# Fitting a minibinder to the strands and loops of uL24

The surface this binder covers on uL24, a protein of the bacterial large ribosomal subunit, is a stretch of beta strands and their neighbouring loops. The strands display isoleucine, leucine and valine side chains, interspersed with charged and polar groups, while the loops contribute several lysines and an arginine.

Target sequence: MRIHRGDMVQVMAGKDKGKKGKVLATHAADNRLVVEGVGIATCHIKKQGTTPGQIIKIEKPIHASNVMILDPESGKPTRIGIKMEGTKKVRVAKKSGKTL

The binder is a helical miniprotein of 87 residues. It meets the target through helix 1, the loop that follows it, helix 2 and helix 4.

Starting binder sequence: GREAREIARILRRIYRGMDPAEDLLRRFVRAAIEVVEDEDVRREAKELLEKYENLSADHLIELLAGYMVAEKDREAYERAVRYVRRQ

Co-folded model of the target and the binder:
Amino acid sequence: MRIHRGDMVQVMAGKDKGKKGKVLATHAADNRLVVEGVGIATCHIKKQGTTPGQIIKIEKPIHASNVMILDPESGKPTRIGIKMEGTKKVRVAKKSGKTL
Amino acid sequence: GREAREIARILRRIYRGMDPAEDLLRRFVRAAIEVVEDEDVRREAKELLEKYENLSADHLIELLAGYMVAEKDREAYERAVRYVRRQ
């Protein structure tokens, strides 16, 4: 998976379309990732008797195909390119050529 | 309790294998602690997280599940705390 923890991304589809956030965690085998403030699930904790329940919000994993990395120069969504620095491949923002 | 075990199973299915699972789960545990109404439980939970900085994903999942039911199933919460303290 080309998106790494710490990358800034924008959601490109679904109910969270347009939201931007930092990648908090990844699961490369499933092409899933957790983005801060995105994919919020509300977990209701029921209480016994008449006491109101509690609400916990957590970020659920989303599929990487639904996000694009943000170009560090422009702040806009960009495709990821690869360039060689010696024998090592590095990720770049395709539009700006900046290293990610 | 039964609900706590089900919550823990679901959390393991979703978050096991995330890189890093521990940092993410610790974030969720802190959020759960802040909504617990029992002041003694909340204080104990904060002290526990400060004392044990290297909790595994399994420990954090059990804590999260325990805190999610703490107000209605105090025994499940106490089991989760004992599990963490035995390491």
């Amino acid at each position: 998976m080309r998106i790494h923890r710490g990358d800034m991304v924008q959601v490109m589809a679904g109910k969270d379309k347009g939201k931007k956030g930092k990648v908090l965690a990844t699961h490369a085998a499933d092409n899933r990732l957790v983005v801060e403030g995105v994919g919020i699930a509300t977990c209701h904790i029921k209480k016994q008797g008449t006491t109101p329940g509690q609400i916990i919000k957590i970020e659920k994993p989303i599929h990487a195909s639904n996000v694009m990395i943000l170009d560090p120069e422009s702040g806009k969504p960009t495709r990821i390119g690869i360039k060689m620095e010696g024998t090592k491949k590095v990720r770049v923002a395709k539009k700006s050529g900046k290293t990610l | 309790g039964r609900e706590a075990r089900e919550i823990a199973r679901i959390l393991r299915r979703i978050y096991r294998g995330m890189d890093p699972a521990e940092d993410l789960l610790r974030r969720f545990v802190r959020a759960a602690i802040e909504v617990v109404e029992d002041e003694d439980v909340r204080r104990e939970a904060k002290e526990l997280l400060e004392k044990y900085e290297n909790l595994s994903a399994d420990h954090l999942i059990e804590l999260l599940a325990g805190y999610m039911v703490a107000e209605k199933d105090r025994e499940a919460y106490e089991r989760a705390v004992r599990y963490v303290r035995r390491q």

Nothing here was measured: the structures and the effects on binding all come from computation. Each variant is compared with the parent sequence, meaning the best design up to that point, and its substitutions are carried forward only if it ranks higher.

## The helices along the target's strands

What happens when the binder takes Y15D in helix 1 together with E71Q in helix 4?

Prediction: The variant ranks far lower. In the parent, Y15 lies against target I58 and P61 and hydrogen-bonds to the backbone of target E59, while E71 only grazes target Q54. The variant cannot be placed reliably on the target. Losing the aromatic ring is the likelier cause, although the two substitutions are not separated.

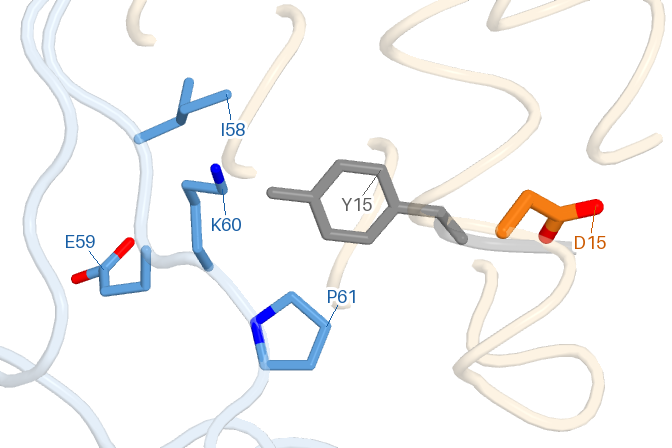
Y15D laid onto the parent's pose near target I58, E59, K60 and P61, with the old side chain gray, the new one orange and target residues blue. Here and below, any dashes link polar atoms that lie close in one sampled model; a bond that most other predictions lack is treated as absent in the text.

How does I14E, one step back along helix 1, fare?

Prediction: Predicted affinity rises sharply, and this becomes the parent sequence. The isoleucine rests on target P61, whereas the glutamate forms a salt bridge with target R32. Elsewhere, binder L24 gains contact with target A25, while binder M18 and M68 let go of target L33 and I45, respectively. A polar side chain may suit this partly charged neighbourhood better than a hydrophobic one.

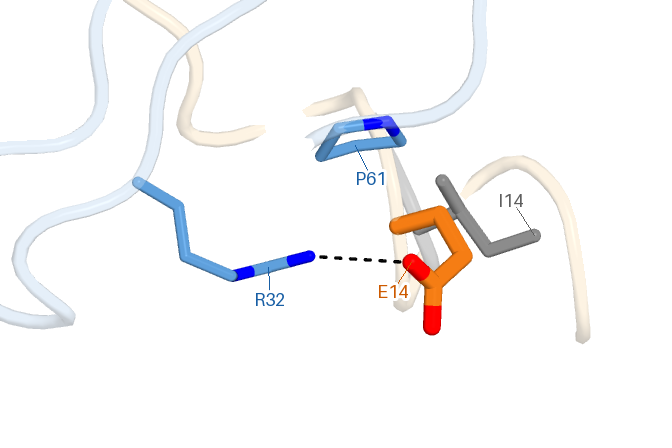
I14E with target R32 and P61.

What about V35L in helix 2, paired with K72H in helix 4?

Prediction: The pair is predicted to be very harmful. Binder V35 fits against target Q54 and I56, with a backbone hydrogen bond to Q54, and K72 only brushes target K46 and Q48. No dependable complex emerges for the variant. Leucine may be too long for the valine's place, but the histidine could share the blame.

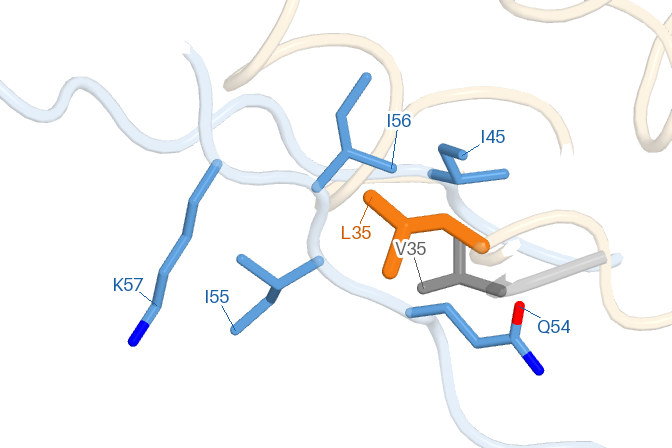
V35L laid onto the parent's pose, beside target I45, Q54 and I56.

What does M68W do in helix 4?

Prediction: This variant is predicted to bind far more weakly. The parent's flexible methionine nestles against target C43 and I56. With tryptophan, the binder has no convincing placement, which suggests that a large, rigid ring does not fit here.

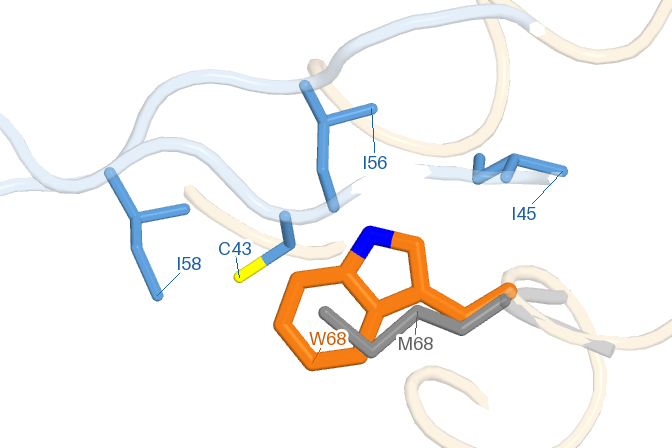
M68W laid onto the parent's pose, among target C43, I45, I56 and I58.

And E71G, a turn further along the same helix?

Prediction: It ranks higher, so E71G joins I14E in the parent sequence. The glutamate makes only glancing contact with target I45 and K47, and the glycine sits just as lightly by target K46, K47 and Q48. Binder E3 now leans on target K46, while binder F28 loses target E59. Removing the side chain may help the helix settle beside this loop.

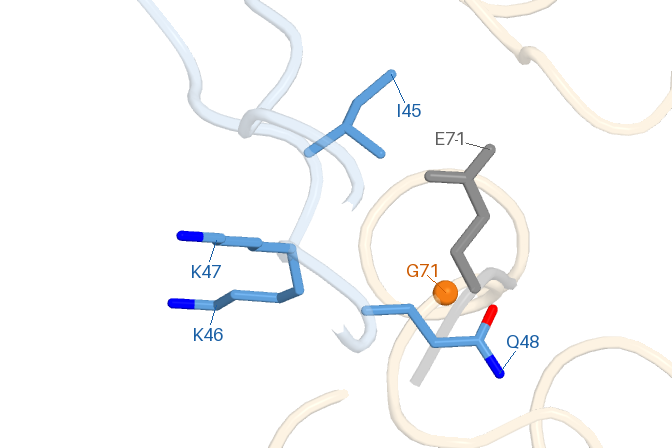
E71G beside target I45, K46, K47 and Q48.

How does the new parent respond to M68Y?

Prediction: Modelled affinity falls steeply. In this parent, M68 touches target C43 and shares a backbone hydrogen bond with target K46. The tyrosine instead lies on target I56, with a backbone hydrogen bond to target Q54, and the binder shifts. Helix 1 picks up target C43 and I45, but binder E14 loses its bridge to target R32. Again, a ring seems hard to accommodate.

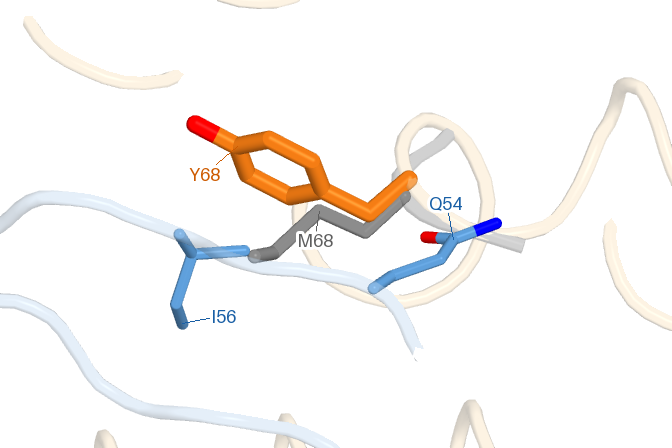
M68Y near target Q54 and I56, with the parent laid onto the new pose.

Does E14Q, which removes a charge from helix 1, change anything?

Prediction: The ranking is about the same, and E14 stays. The glutamine gives up the salt bridge to target R32 and barely reaches target P61. The earlier gain from I14E therefore probably owes less to that bridge than to replacing isoleucine with something polar.

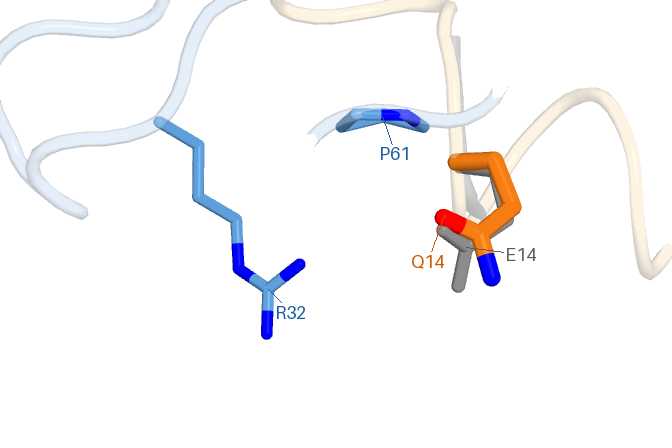
E14Q with target R32 and P61.

What is the effect of A31V in helix 2?

Prediction: It is predicted to be harmless but brings no gain, so the parent is kept. Alanine scarcely reaches target I56, whereas valine sits against it. An added hydrophobic contact does not automatically improve a design.

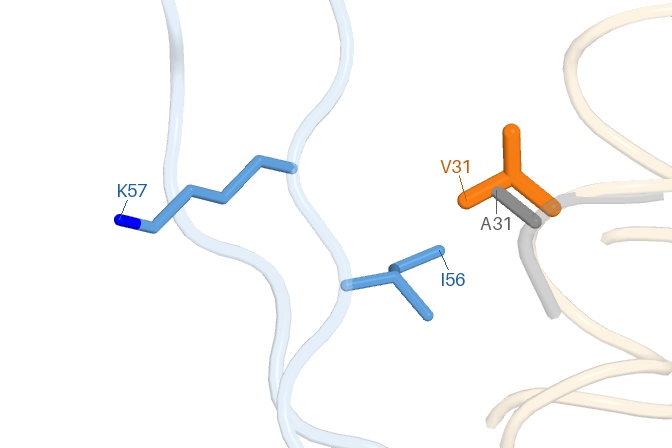
A31V next to target I56 and K57.

## Helix 1 and the loop that follows

What happens with P20L in the binder's loop?

Prediction: It is expected to diminish binding greatly. The compact proline tucks against target R5 and A25, and the leucine variant finds no trustworthy position on the target. The longer side chain may crowd a spot where the chains run close: next door, binder D19 makes a backbone hydrogen bond with target T26.

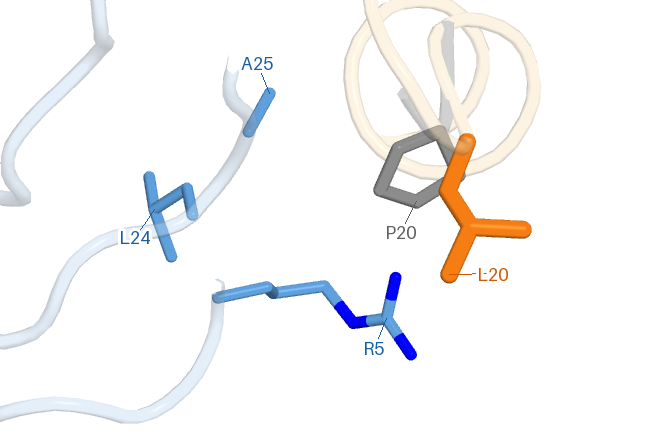
P20L by target R5, L24 and A25.

How does P20V compare with the parent?

Prediction: It also ranks far lower. Valine keeps the contact with target A25 but not R5, and the binder moves. Binder E14 trades target R32 for K60 and I58, while binder L24 loses target A25. A side chain that branches so near the backbone may also be too bulky here.

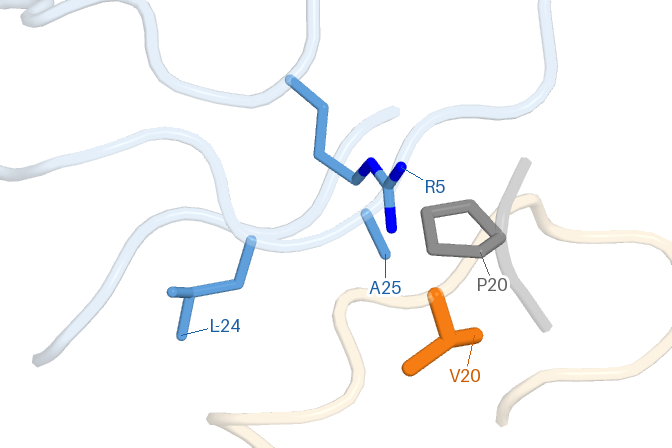
P20V by target R5, L24 and A25.

What if helix 1 carries both E3R and Y15H?

Prediction: Computed affinity drops a long way. In the parent, E3 forms a salt bridge with target K46, and Y15 engages target I58, P61 and the E59 backbone. The variant's placement is too uncertain to read. Arginine could repel the lysine, and histidine lacks tyrosine's reach, so either or both may be responsible.

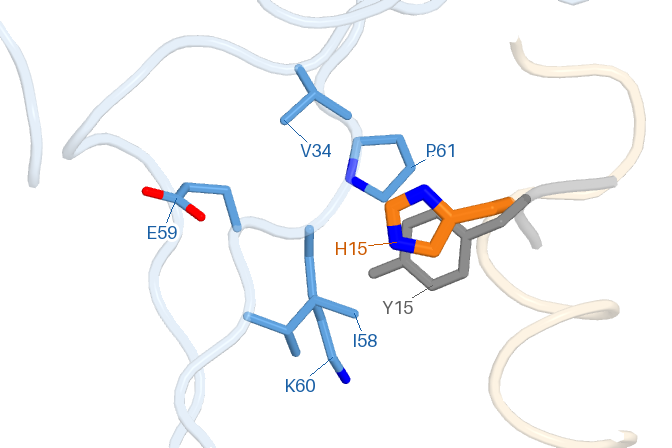
Y15H with target V34, I58, E59, K60 and P61.

## The contact faces of helices 4 and 2

How do M68L and G71N fare together in helix 4?

Prediction: The variant ranks far below its parent. Leucine touches target I56, replacing methionine's contact with target C43 and its backbone bond to target K46. Asparagine makes a backbone hydrogen bond to target Q48, where glycine had only skimmed the loop. Binder K72 gains target Q48, but binder E3 and A32 lose target K46 and I56, respectively. This pair alone cannot show which substitution is costly.

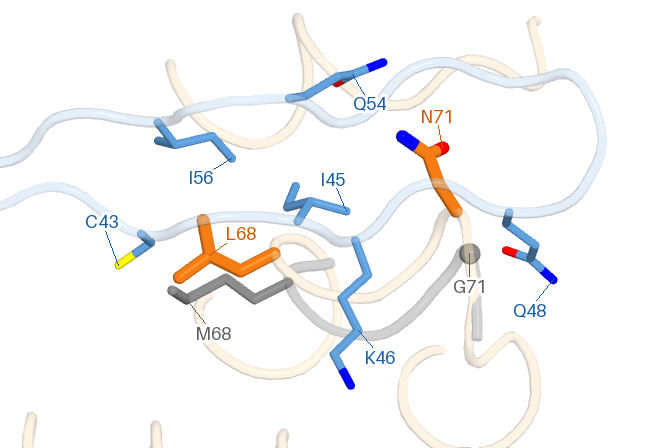
M68L and G71N with target C43, K46, Q48 and I56.

What comes of combining I10S in helix 1 with A31R in helix 2?

Prediction: The pair is predicted to boost binding, and both enter the parent sequence. Position 10 has no consistent target contact before or after. Where alanine hardly met target I56, arginine lies along it, hydrogen-bonds to the backbone of target K57 and forms a salt bridge with target E59. Binder R27 gives up its own bridge to E59, and binder E14 switches from target R32 to K60. Arginine's long stem and charged tip plausibly explain the gain, though it is not tested alone.

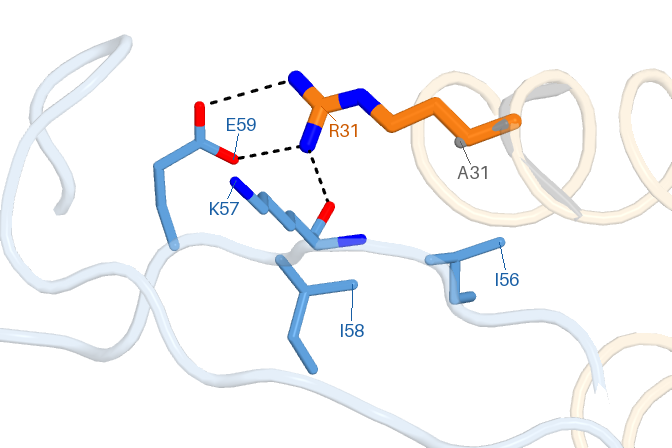
A31R along target I56, K57, I58 and E59.

## The binder's loops and helix 4

Back in the loop after helix 1, what does P20G do?

Prediction: Predicted affinity rises, and P20G is carried forward. Glycine only brushes target R5, L24 and A25, giving up proline's packing, but its neighbours gain. Binder D19 forms a salt bridge with target R5, and binder M18 reaches target L33. Further off, binder F28 regains target E59 as binder Y15 loses target I58. Given the leucine and valine results, this position appears to favor minimal bulk, perhaps helped by glycine's flexibility.

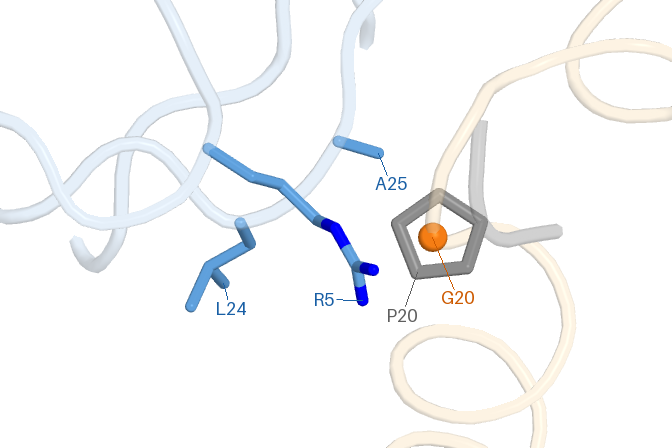
P20G by target R5, L24 and A25.

What if M68L is paired with K72E?

Prediction: The ranking hardly moves, and neither substitution is kept. Leucine preserves methionine's contact with target C43 and the backbone bond to target K46, adding target I45 and I56. Glutamate at 72 rests on target K46, as the lysine does. Leucine thus looks tolerable at 68, at least in this setting.

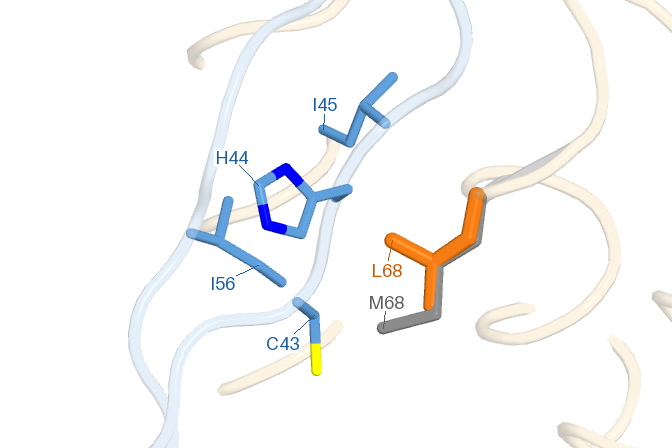
M68L among target C43, H44, I45 and I56.

How does G71N fare on its own?

Prediction: It is predicted to bind much more weakly. In this parent, G71 shares a backbone hydrogen bond with target Q48. Asparagine bonds instead to target T50 and T51, and the binder shifts, pulling its Y15 away from target E59 and P61. The close approach to this loop seems to favor glycine, and G71N becomes the likelier culprit in its earlier pairing with M68L.

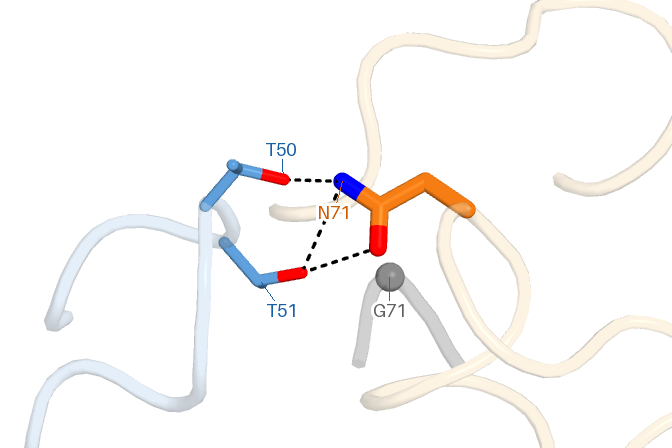
G71N near target T50 and T51, with the parent laid onto the new pose.

What follows from D19N, which neutralizes a loop aspartate?

Prediction: Expected affinity is essentially unchanged, and D19 remains. Asparagine loses the salt bridge with target R5 but keeps the backbone hydrogen bond with target T26, while binder E3 gains contact with target K46. The bridge appears dispensable, so it is unlikely to be the whole reason for the gain from P20G.

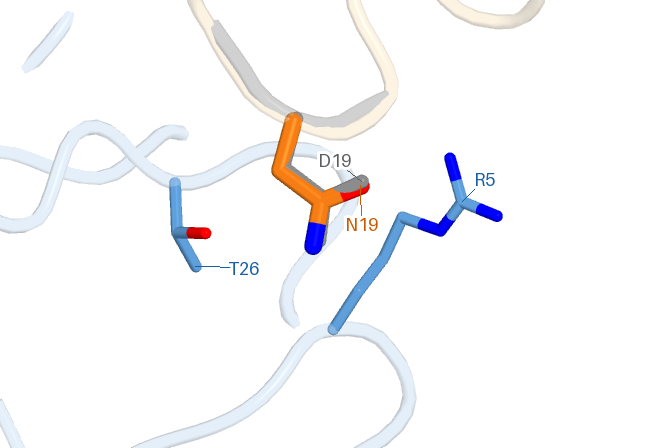
D19N with target R5 and T26.

What about E37D, in the loop after helix 2, together with M68Q?

Prediction: The variant ranks lower and is set aside. The shorter aspartate loses E37's salt bridge with target K47. Glutamine exchanges methionine's contacts at target C43 and K46 for a backbone hydrogen bond to target T51. The binder repositions, with its R2 now bonding to the backbone of target H44 and K46. Lost reach at 37, lost hydrophobic character at 68, or both could account for the decline.

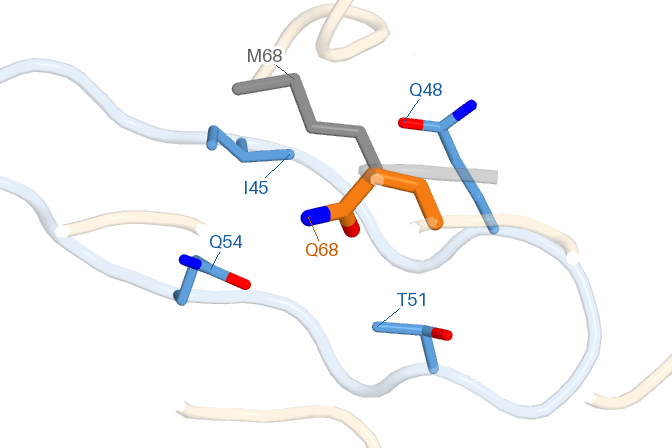
M68Q near target I45, Q48, T51 and Q54, with the parent laid onto the new pose.

## What this surface wants from a binder

The best design carries I10S, I14E, P20G, A31R and E71G. It ranks far above the starting sequence, and its interface is predicted with confidence.

Final binder sequence: GREAREIARSLRREYRGMDGAEDLLRRFVRRAIEVVEDEDVRREAKELLEKYENLSADHLIELLAGYMVAGKDREAYERAVRYVRRQ

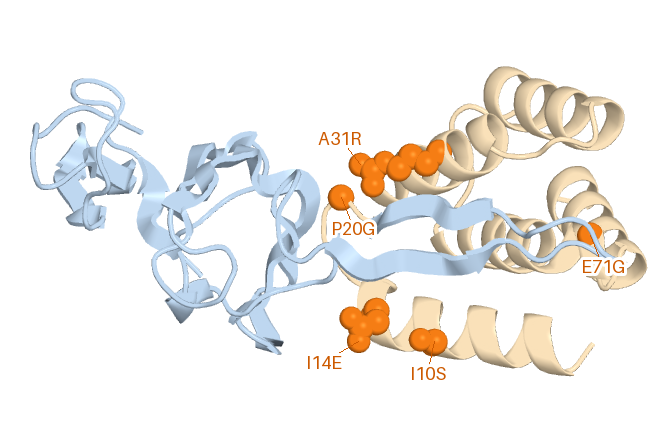
The final complex, with the target pale blue, the binder pale orange and side chains that differ from the start as orange spheres.

The predictions favor a hydrophobic strip laid along the target's strands. Binder M18 spreads over target A25 to H27, L33, V34 and P61. Binder L24 covers target L24 and V34, binder F28 covers target I58, and binder A32 and V35 meet target I56. Tyrosine is the safer choice at binder position 15, engaging target P61 and the E59 backbone, as is valine at 35, though both were changed only in pairs. At 68, beside target C43, the preference is for a nonaromatic hydrophobic residue: methionine, or possibly leucine.

Where the backbones approach each other, the predictions favor glycine, at binder position 20 near target A25 and at 71 near target Q48. They also favor a polar residue at 14 and, probably, arginine at 31 to span target I56 through E59. Individual salt bridges can matter little, since those from binder E14 and D19 can each be removed at almost no predicted cost.

The choices to avoid, by these predictions, are leucine or valine at 20, large aromatic rings at 68 and asparagine at 71. Each, introduced alone, either shifts the modelled binder or leaves its position uncertain.